# Shaping a nanobody against an archaeal SepF

The target is SepF, a cell division protein, here from a Candidatus Lokiarchaeota archaeon. Its binding site is a largely helical surface where hydrophobic side chains lie among charged and polar ones.

Target sequence: MKITAEEKQVNPPVYIRKLELQDQRDLKHISENLAKNRILFVQTRLFFEQHQHDLITLKNTMNKLKQICMRHGGSVGRIGDDILVLTPNDQIKLY

Starting nanobody: QVQLVESGGGLVQPGRSLRLSCAASGYTISSDTVAWYRQAPGKQRELVASISRWGSTYYADSVKGRFTISRDNGKNTVYLQMNSLKPEDTAVYYCNVVLPDYWGQGTQVTVSS

The two are predicted to dock like this:
């Protein structure tokens, strides 16, 4: 007679992390954190300051950031002028 | 939702002035970079001027000293003052907000004798 123990499922904590966006190289780090199911508060002030007149870079980087978030099933929101909130999956909703 | 409405275009003689307006609703226009682009028939859309949230401005070489971009946060509006107009300035002028990258419908400016 075999006795099978039911595997217990534990809901891991969800972490919130603040990150800086300064240029497109930071997108990999953002993607890595979303893959770990973290909620991200991304400071964008330096990015916008450094690229004020480079609208192509501003638009491309923001589009890539949205695409990264969508690939994980998450959403992008804005808090105030320069903070973006990124959610890591479709179970954490922004209202 | 964001809506951008350009106005102030028209037909003018060379050397005259026009002021274009970009009025925003559903978005606080002072929170982001706002740009004016133009597109002449058969040409690619080109950046004319931009203004950052901090008031820093940029102008294409072809319009420096003649055009001035400004904003009136109380009216949620960005302006393009266009002085000393030339036939080469003839185009449809578009207002653009960088994030969330919305465009207005455009306003025609025609500079002709």
């Amino acid at each position: 007679m075999k006795i099978t123990a039911e595997e217990k499922q534990v809901n891991p904590p969800v972490y919130i992390r603040k990150l800086e966006l300064q240029d497109q190289r930071d997108l990999k780090h953002i993607s890595e954190n979303l893959a770990k199911n973290r909620i991200l508060f991304v400071q964008t002030r330096l990015f916008f300051e450094q690229h004020q007149h480079d609208l192509i870079t501003l638009k491309n980087t923001m589009n890539k950031l949205k695409q990264i978030c969508m690939r994980h099933g998450g959403s992008v929101g804005r808090i105030g002028d320069d903070i973006l909130v990124l959610t890591p999956n479709d179970q954490i909703k922004l209202y | 939702q964001v809506q951008l409405v350009e106005s102030g275009g028209g037909l003018v003689q060379p050397g005259r002035s026009l002021r274009l307006s970009c009025a925003a609703s559903g978005y606080t226009i002072s929170s982001d970079t706002v740009a004016w682009y133009r597109q002449a028939p058969g040409k690619q859309r080109e950046l004319v001027a931009s203004i950052s949230r901090w008031g820093s401005t940029y102008y294409a070489d072809s319009v420096k000293g003649r055009f001035t971009i400004s904003r009136d946060n109380g009216k949620n509006t960005v302006y393009l003052q266009m002085n000393s107009l030339k036939p080469e300035d003839t185009a449809v002028y578009y207002c653009n907000v960088v994030l969330p990258d919305y465009w207005g419908q455009g306003t025609q400016v025609t500079v002709s004798s």

All structures and outcomes here are computed predictions, with no assay behind them. Numbering runs sequentially along each chain rather than by an antibody scheme. Swaps are always in the binder, and each trial is compared with the working design, the best so far.

## Trial 1: Position 27

Problem: Tyr27, in CDR1, hydrogen-bonds to the target's Arg78. Does glutamate in place of Tyr27 make a weaker binder?

Solution: Not weaker, just about equivalent in the prediction. Glu27 finds no lasting partner despite a charge that suits arginine, so the original hydrogen bond seems dispensable.

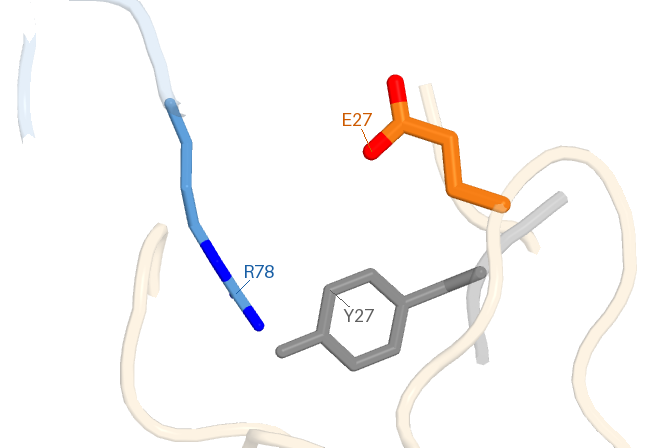
Glutamate in place of Tyr27 near Arg78, with the old side chain gray, the new one orange and target residues blue. The close-ups each come from a single predicted structure, whose polar contacts are dashed; only those that persist from model to model count as bonds in the text.

## Trial 2: Position 54

Problem: Trp54, in CDR2, rests against the target's Phe48, Glu49 and Gln52. What is the expected affinity change with asparagine in place of Trp54?

Solution: A large predicted decrease, with no reliable binding pose. A small polar amide probably cannot cover the surface that the broad indole ring does.

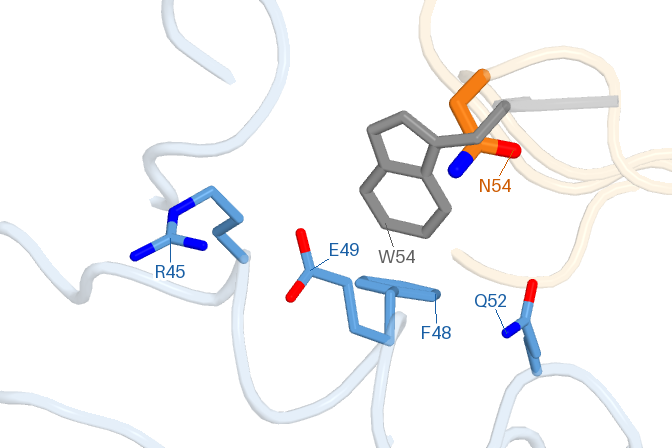
Asparagine in place of Trp54, with the target's Arg45, Phe48, Glu49 and Gln52.

## Trial 3: Positions 53, 58 and 99

Problem: In CDR2, Arg53 touches the target's Phe48, bonds to its Asp81 backbone and lies near its like-charged Arg78, while Tyr58 meets its His53. Leu99, in CDR3, contacts the target's Phe48 and Met62. Which way does binding move with isoleucine in place of Arg53, phenylalanine in place of Tyr58 and valine in place of Leu99?

Solution: Downward, by prediction, and the pose becomes uncertain. Valine may be too short for the hydrophobic patch, but no swap is tested alone.

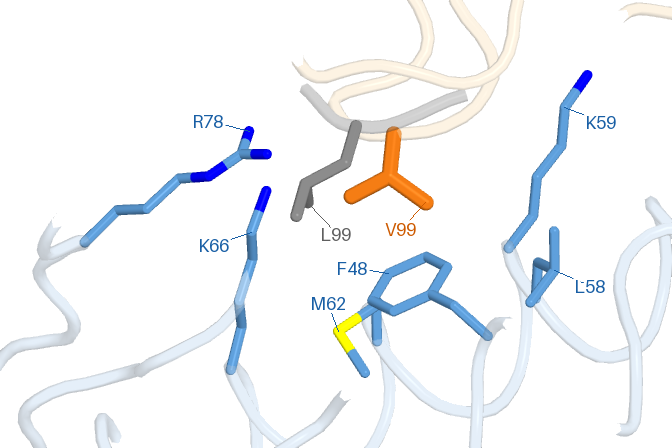
Valine in place of Leu99, with target residues including Phe48, Leu58 and Met62.

## Trial 4: Positions 53, 54 and 99

Problem: Arg53, Trp54 and Leu99 all touch the target's Phe48. Is binding favored by leucine in place of Arg53, tyrosine in place of Trp54 and phenylalanine in place of Leu99?

Solution: Predicted binding is neither favored nor disfavored. Leu53 keeps the Phe48 contact, and Tyr54 covers the target's Arg45, Phe48 and Glu49. Phe99 meets the target's Met62 and Val76, and its backbone bonds to Arg78, which Tyr27 releases. Gains and losses may cancel.

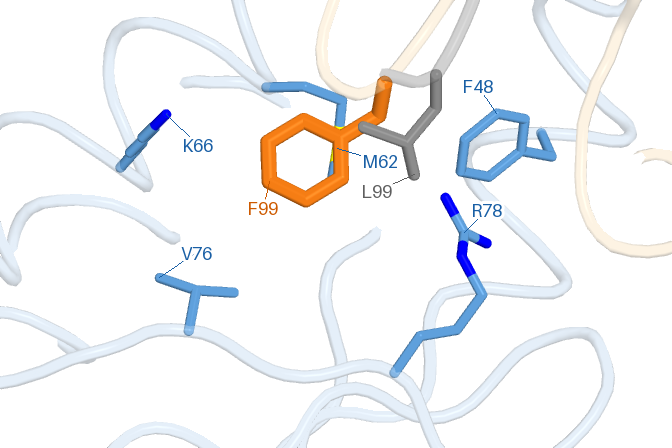
Phenylalanine in place of Leu99, with target residues including Met62, Val76 and Arg78.

## Trial 5: Positions 53 and 58

Problem: Arg53 reaches the target's Phe48 and Asp81, and Tyr58 its His53. With lysine in place of Arg53 and phenylalanine in place of Tyr58, do we lose affinity?

Solution: No, predicted affinity is kept. Lys53 gives up Phe48 but still bonds to the Asp81 backbone. Phe58 still meets His53, suggesting that the ring matters more than its hydroxyl.

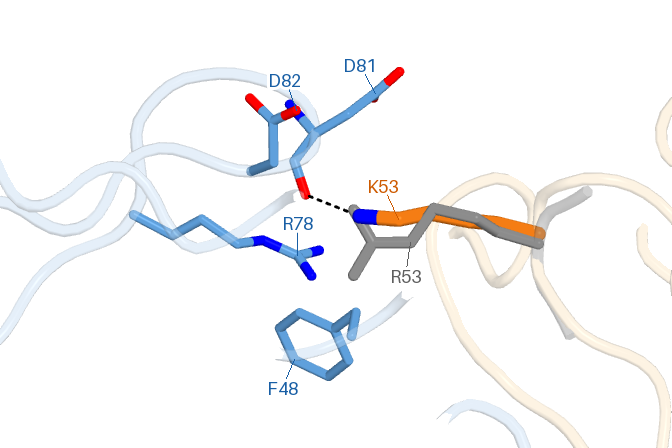
Lysine in place of Arg53, with the target's Phe48, Arg78, Asp81 and Asp82.

## Trial 6: Position 101

Problem: Asp101, in CDR3, forms a salt bridge with the target's Lys59. Does glutamate in place of Asp101 weaken binding?

Solution: No, the two are modelled as about equal. Glu101 keeps the packing and the salt bridge, the flexible lysine presumably accommodating either length. The working design is still the starting nanobody.

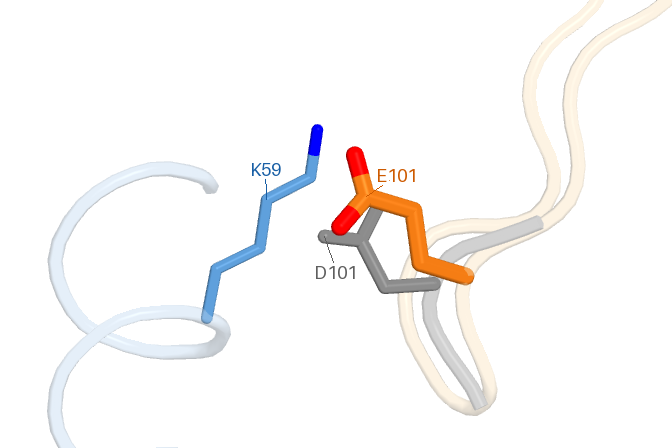
Glutamate in place of Asp101, beside the target's Lys59.

## Trial 7: Positions 99 and 100

Problem: Leu99 sits on the target's Phe48 and Met62, and Pro100 grazes its Lys66. What affinity change is expected from alanine in place of both Leu99 and Pro100?

Solution: A predicted increase, and both swaps enter the working design. Ala99 contacts the target's Phe48, Leu58 and Met62, and the Ala100 backbone bonds to Lys66. The binder's Tyr27, Thr28 and Ser31 make new contacts with Arg78, while its Asn96 and Val98 leave Lys59. Removing proline's rigid ring may let the loop resettle, though the swaps share the credit.

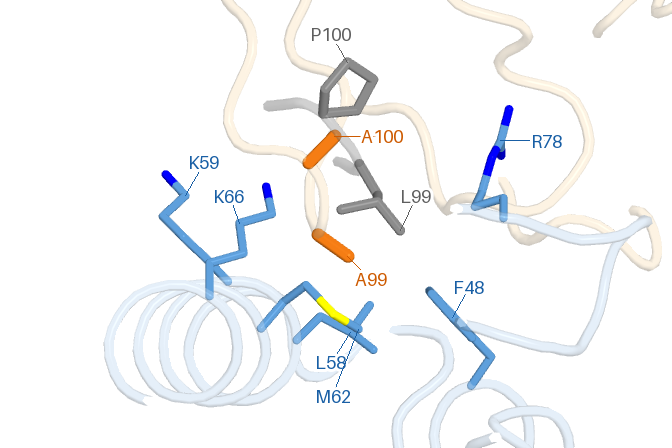
Alanines in place of Leu99 and Pro100, with target residues including Phe48, Leu58, Met62 and Lys66.

## Trial 8: Position 31

Problem: Ser31, in CDR1, hydrogen-bonds to the target's Arg78 and touches its Asp81. In what direction, if any, does glutamine in place of Ser31 move binding?

Solution: Sharply downward in the prediction, with no dependable pose. In this arrangement of the loops, the longer side chain may not fit where serine does.

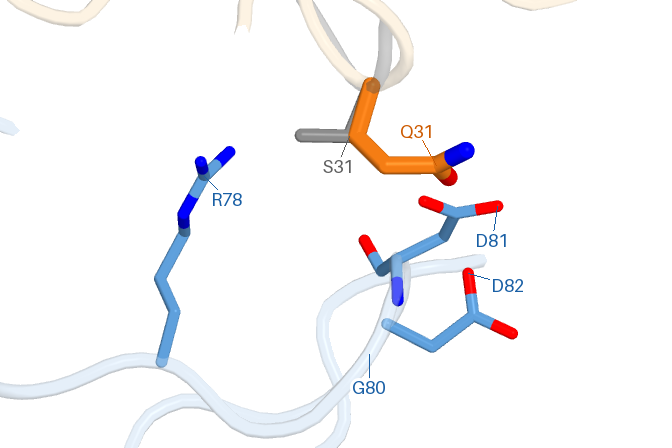
Glutamine in place of Ser31, overlaid on the earlier pose near the target's Arg78 and Asp81.

## Trial 9: Positions 33 and 50

Problem: Thr33, in CDR1, brushes the target's Gln52, Leu55 and Leu58, and Ser50, in CDR2, touches its Leu55. Do arginine in place of Thr33 and isoleucine in place of Ser50 favor or disfavor binding?

Solution: They strongly disfavor predicted binding, and no convincing pose emerges. Both add bulk, and arginine brings charge toward leucines, so either could be responsible.

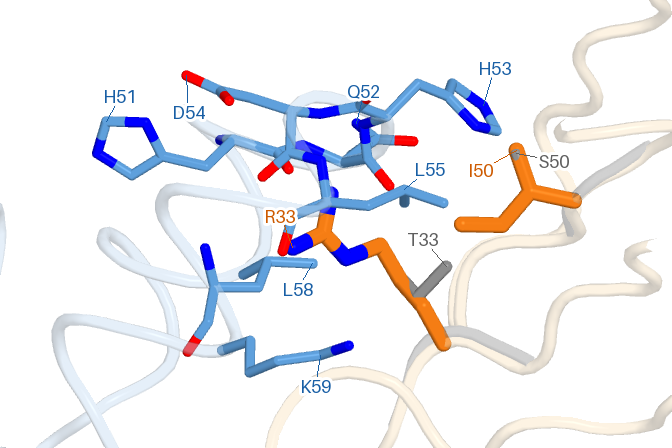
Arginine in place of Thr33 and isoleucine in place of Ser50, overlaid on the earlier pose near the target's Gln52, Leu55 and Leu58.

## Trial 10: Positions 51, 52 and 53

Problem: In CDR2, Ile51 has no stable target contact and Ser52 bonds to the target's Gln52. Arg53 now bonds to the target's Asp81 backbone and pairs with its Asp82, near its Arg45. Do we lose affinity with tyrosine in place of Ile51, threonine in place of Ser52 and tyrosine in place of Arg53?

Solution: Yes, predicted affinity falls steeply, leaving the pose unresolved. Losing the salt bridge or distorting the loop with bulky rings could explain it.

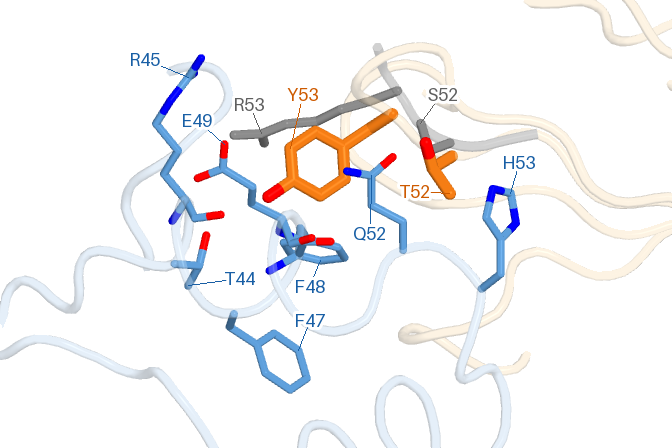
Tyrosine in place of Arg53 and threonine in place of Ser52, overlaid on the earlier pose near the target's Arg45, Phe48 and Gln52.

## Trial 11: Positions 33 and 52

Problem: Thr33 skims the target's Gln52, Leu55 and Leu58, and Ser52 both touches and bonds to that glutamine. Do valine in place of Thr33 and asparagine in place of Ser52 make a weaker binder?

Solution: Yes, a weaker one by prediction. Yet Val33 packs against both leucines, Asn52 keeps the hydrogen bond, and the binder's Arg53 and Asn96 regain Phe48 and Lys59, respectively. These contacts do not readily explain the drop.

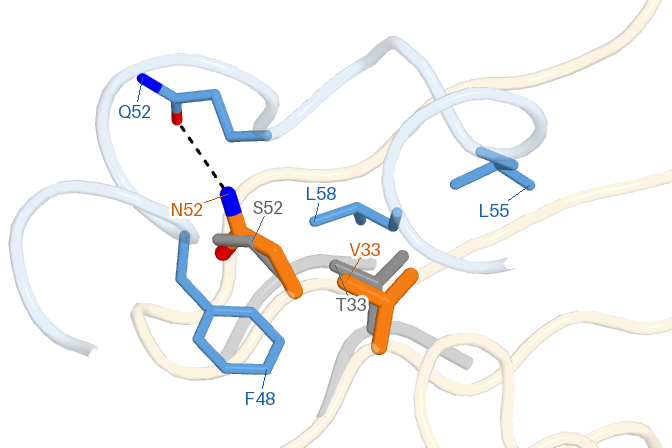
Valine in place of Thr33 and asparagine in place of Ser52, with the target's Phe48, Gln52, Leu55 and Leu58.

## Trial 12: Position 100

Problem: Ala100 bonds through its backbone to the target's Lys66. What affinity change is expected from aspartate in place of Ala100?

Solution: A large computed decrease, without a trustworthy pose. An acid near lysine sounds attractive, but the existing bond uses the backbone, and a charged side chain may unsettle the loop beside the target's Met62.

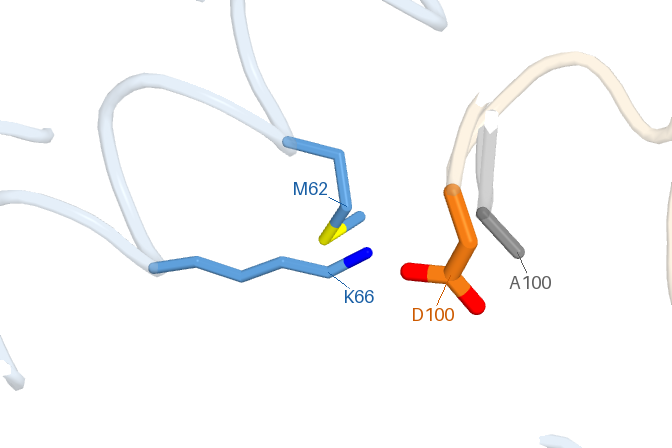
Aspartate in place of Ala100, overlaid on the earlier pose near the target's Met62 and Lys66.

## Trial 13: Positions 27 and 54

Problem: Tyr27 leans on the target's Arg78, and Trp54 spans its Arg45, Phe48, Glu49 and Gln52. Which way does binding go with tryptophan in place of Tyr27 and leucine in place of Trp54?

Solution: Far downward, as modelled, with no settled pose. Trial 2 makes the loss of Trp54 the likelier cause, although Trp27 may contribute.

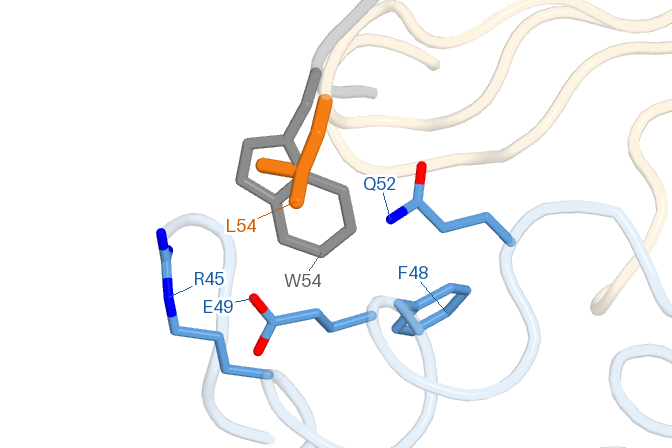
Leucine in place of Trp54, overlaid on the earlier pose with the target's Arg45, Phe48, Glu49 and Gln52.

## Trial 14: Positions 30, 31 and 52

Problem: Ser30, in CDR1, grazes the target's Asp81, Ser31 contacts its Arg78 and Asp81, and Ser52 bonds to its Gln52. Is binding favored by histidine in place of Ser30, glutamine in place of Ser31 and leucine in place of Ser52?

Solution: It is favored in the prediction, and all three join the working design. The pose shifts, with Leu52 lying against the target's Phe48, Glu49 and Gln52. The binder's Ser50 leaves Leu55 to bond to Gln52, and its framework Leu47 gains the target's His53.

CDR1 largely lets go: Tyr27 and Thr28 release Arg78, Gln31 only skims it, and His30 has no steady partner. That may be why glutamine is tolerated here, unlike in trial 8. Leu52's hydrophobic packing is a plausible source of the gain, but it is not isolated.

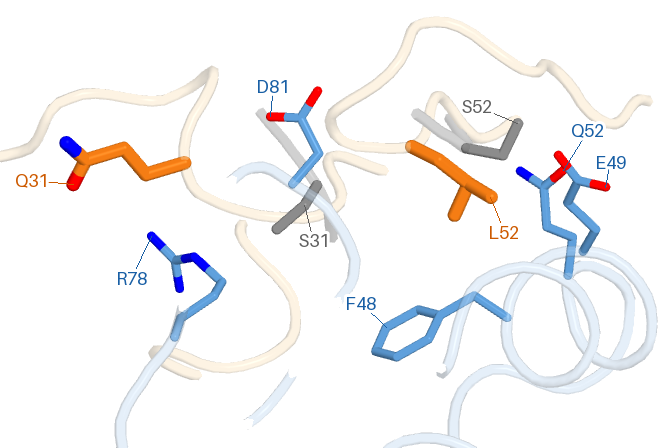
Leucine in place of Ser52 and glutamine in place of Ser31, with the target's Phe48, Glu49, Gln52, Arg78 and Asp81.

## Trial 15: Position 99

Problem: In the shifted pose, Ala99 only brushes the target's Lys59. With leucine in place of Ala99, do we lose affinity?

Solution: No, we gain predicted affinity, and the swap is carried forward. Leu99 reaches the target's Phe48 and Met62, apparently filling hydrophobic space that alanine now leaves empty. A residue removed in one setting can be worth restoring in another.

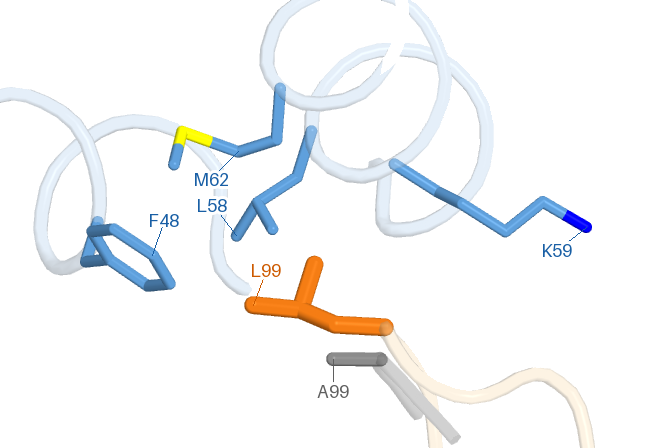
Leucine in place of Ala99, with the target's Phe48, Leu58, Lys59 and Met62.

## Trial 16: Positions 54, 58 and 98

Problem: Trp54 now covers the target's Arg45, Phe48, Glu49, Asp81 and Asp82, and bonds to Glu49. Tyr58 touches the target's Gln52 and His53, and Val98, in CDR3, its Leu55. Is binding weaker with threonine in place of Trp54, valine in place of Tyr58 and tyrosine in place of Val98?

Solution: Yes, much weaker by prediction, with no credible pose. CDR2 probably misses its aromatic rings, and Tyr98 may crowd Leu55.

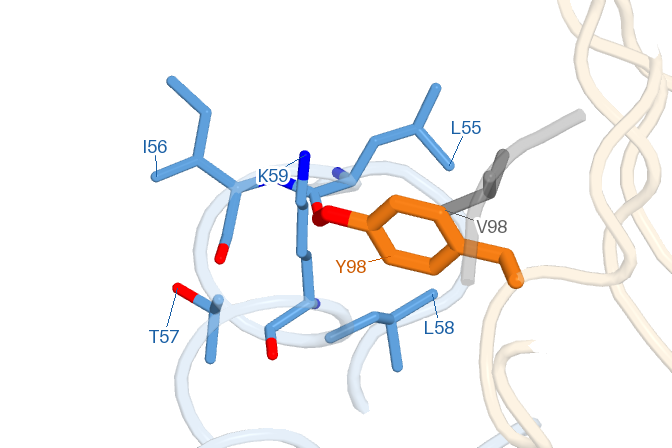
Tyrosine in place of Val98, with target residues including Leu55, Leu58 and Lys59.

## Trial 17: Positions 52 and 54

Problem: Leu52 and Trp54 both press on the target's Phe48 and Glu49. What affinity change is expected from asparagine in place of Leu52 and phenylalanine in place of Trp54?

Solution: A predicted decrease. Asn52 bonds to Glu49 but loses leucine's packing. Phe54 keeps the target's Arg45, Phe48, Asp81 and Asp82 but loses Glu49, and has no ring NH to donate. The new hydrogen bond seemingly cannot repay these losses.

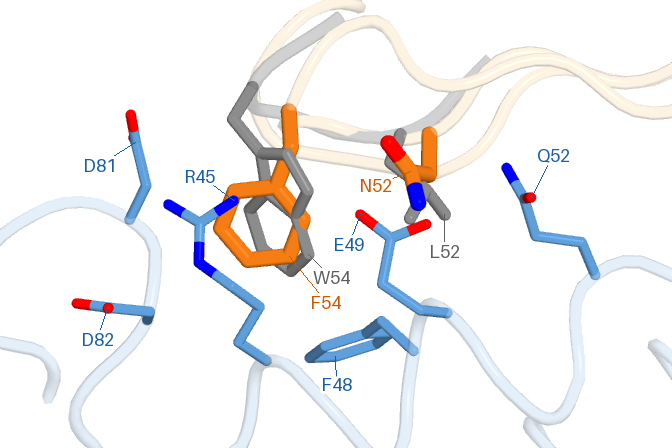
Phenylalanine in place of Trp54 and asparagine in place of Leu52, with target residues including Phe48, Glu49 and Gln52.

## Trial 18: Positions 98 and 99

Problem: Val98 rests on the target's Leu55, and Leu99 on its Phe48 and Met62. In what direction do alanine in place of Val98 and tyrosine in place of Leu99 move binding?

Solution: Steeply downward, as computed. Ala98 still touches Leu55. Tyr99 keeps Met62 and bonds to the target's Asn63 and Lys66, but abandons Phe48. Those polar contacts may be poor compensation for hydrophobic packing, and the smaller Ala98 could also cost something.

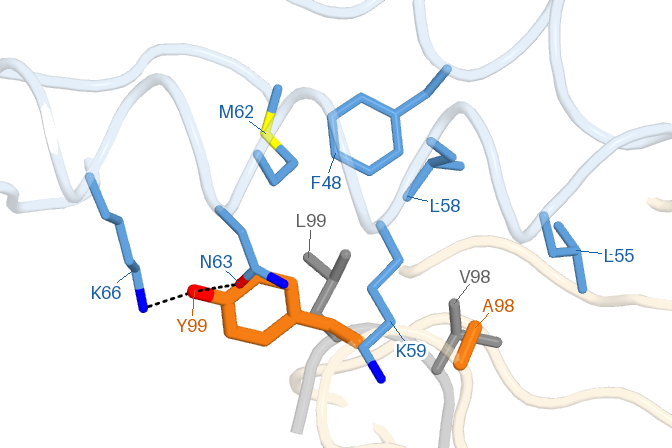
Tyrosine in place of Leu99 and alanine in place of Val98, with target residues including Phe48, Leu55, Met62, Asn63 and Lys66.

## Trial 19: Position 51

Problem: Ile51 makes only glancing contact with the target's Gln52. Does valine in place of Ile51 favor or disfavor binding?

Solution: Neither, in the prediction, so the working design stands. Val51 is equally peripheral, which likely makes this small trim harmless.

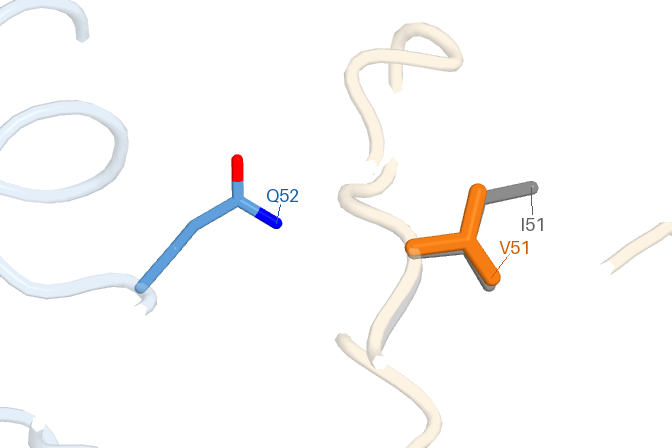
Valine in place of Ile51, near the target's Gln52.

## What this target wants from a binder

The best design comes from trial 15, with a confidently modelled interface and far better predicted binding than the start. It carries His30, Gln31, Leu52 and Ala100, with Leu99 restored.

Final nanobody: QVQLVESGGGLVQPGRSLRLSCAASGYTIHQDTVAWYRQAPGKQRELVASILRWGSTYYADSVKGRFTISRDNGKNTVYLQMNSLKPEDTAVYYCNVVLADYWGQGTQVTVSS

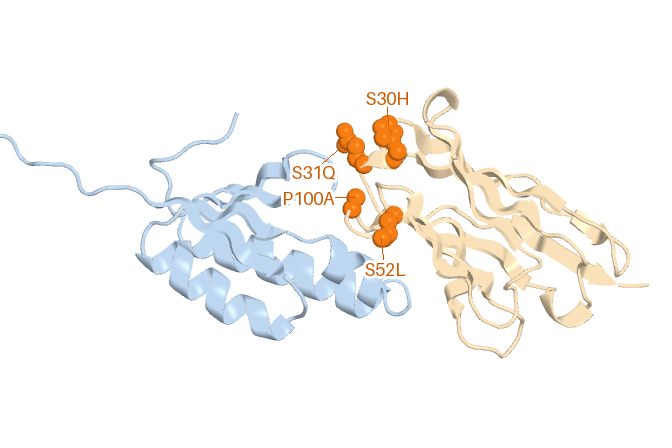
The final complex, target pale blue and binder pale orange, with side chains that differ from the start as orange spheres.

The predictions favor an interface carried by CDR2 and CDR3 around the target's Phe48. The clearest preferences are tryptophan at binder position 54, offering a broad ring and a hydrogen bond to Glu49, and leucine at 99, bridging Phe48 and Met62 in the final pose. Leucine at 52 and alanine at 100 also appear favorable, though each arrives with other swaps.

Around this core, the binder's Leu47 and Val98 give hydrophobic cover to the target's Leu55, and a ring at binder position 58 meets the target's His53. The binder's Ser50 and Ser56 bond to the target's Gln52 and Glu49, respectively, and its Arg53 to the backbone of Gly80 and Asp81. An acid at 101 pairs with the target's Lys59.

The predictions argue against small or non-aromatic residues at binder position 54, aspartate at 100, added bulk at 33 and 50 together, and glutamine at 31 while CDR1 holds Arg78. They also discourage trading hydrophobic packing on Phe48 for extra hydrogen bonds.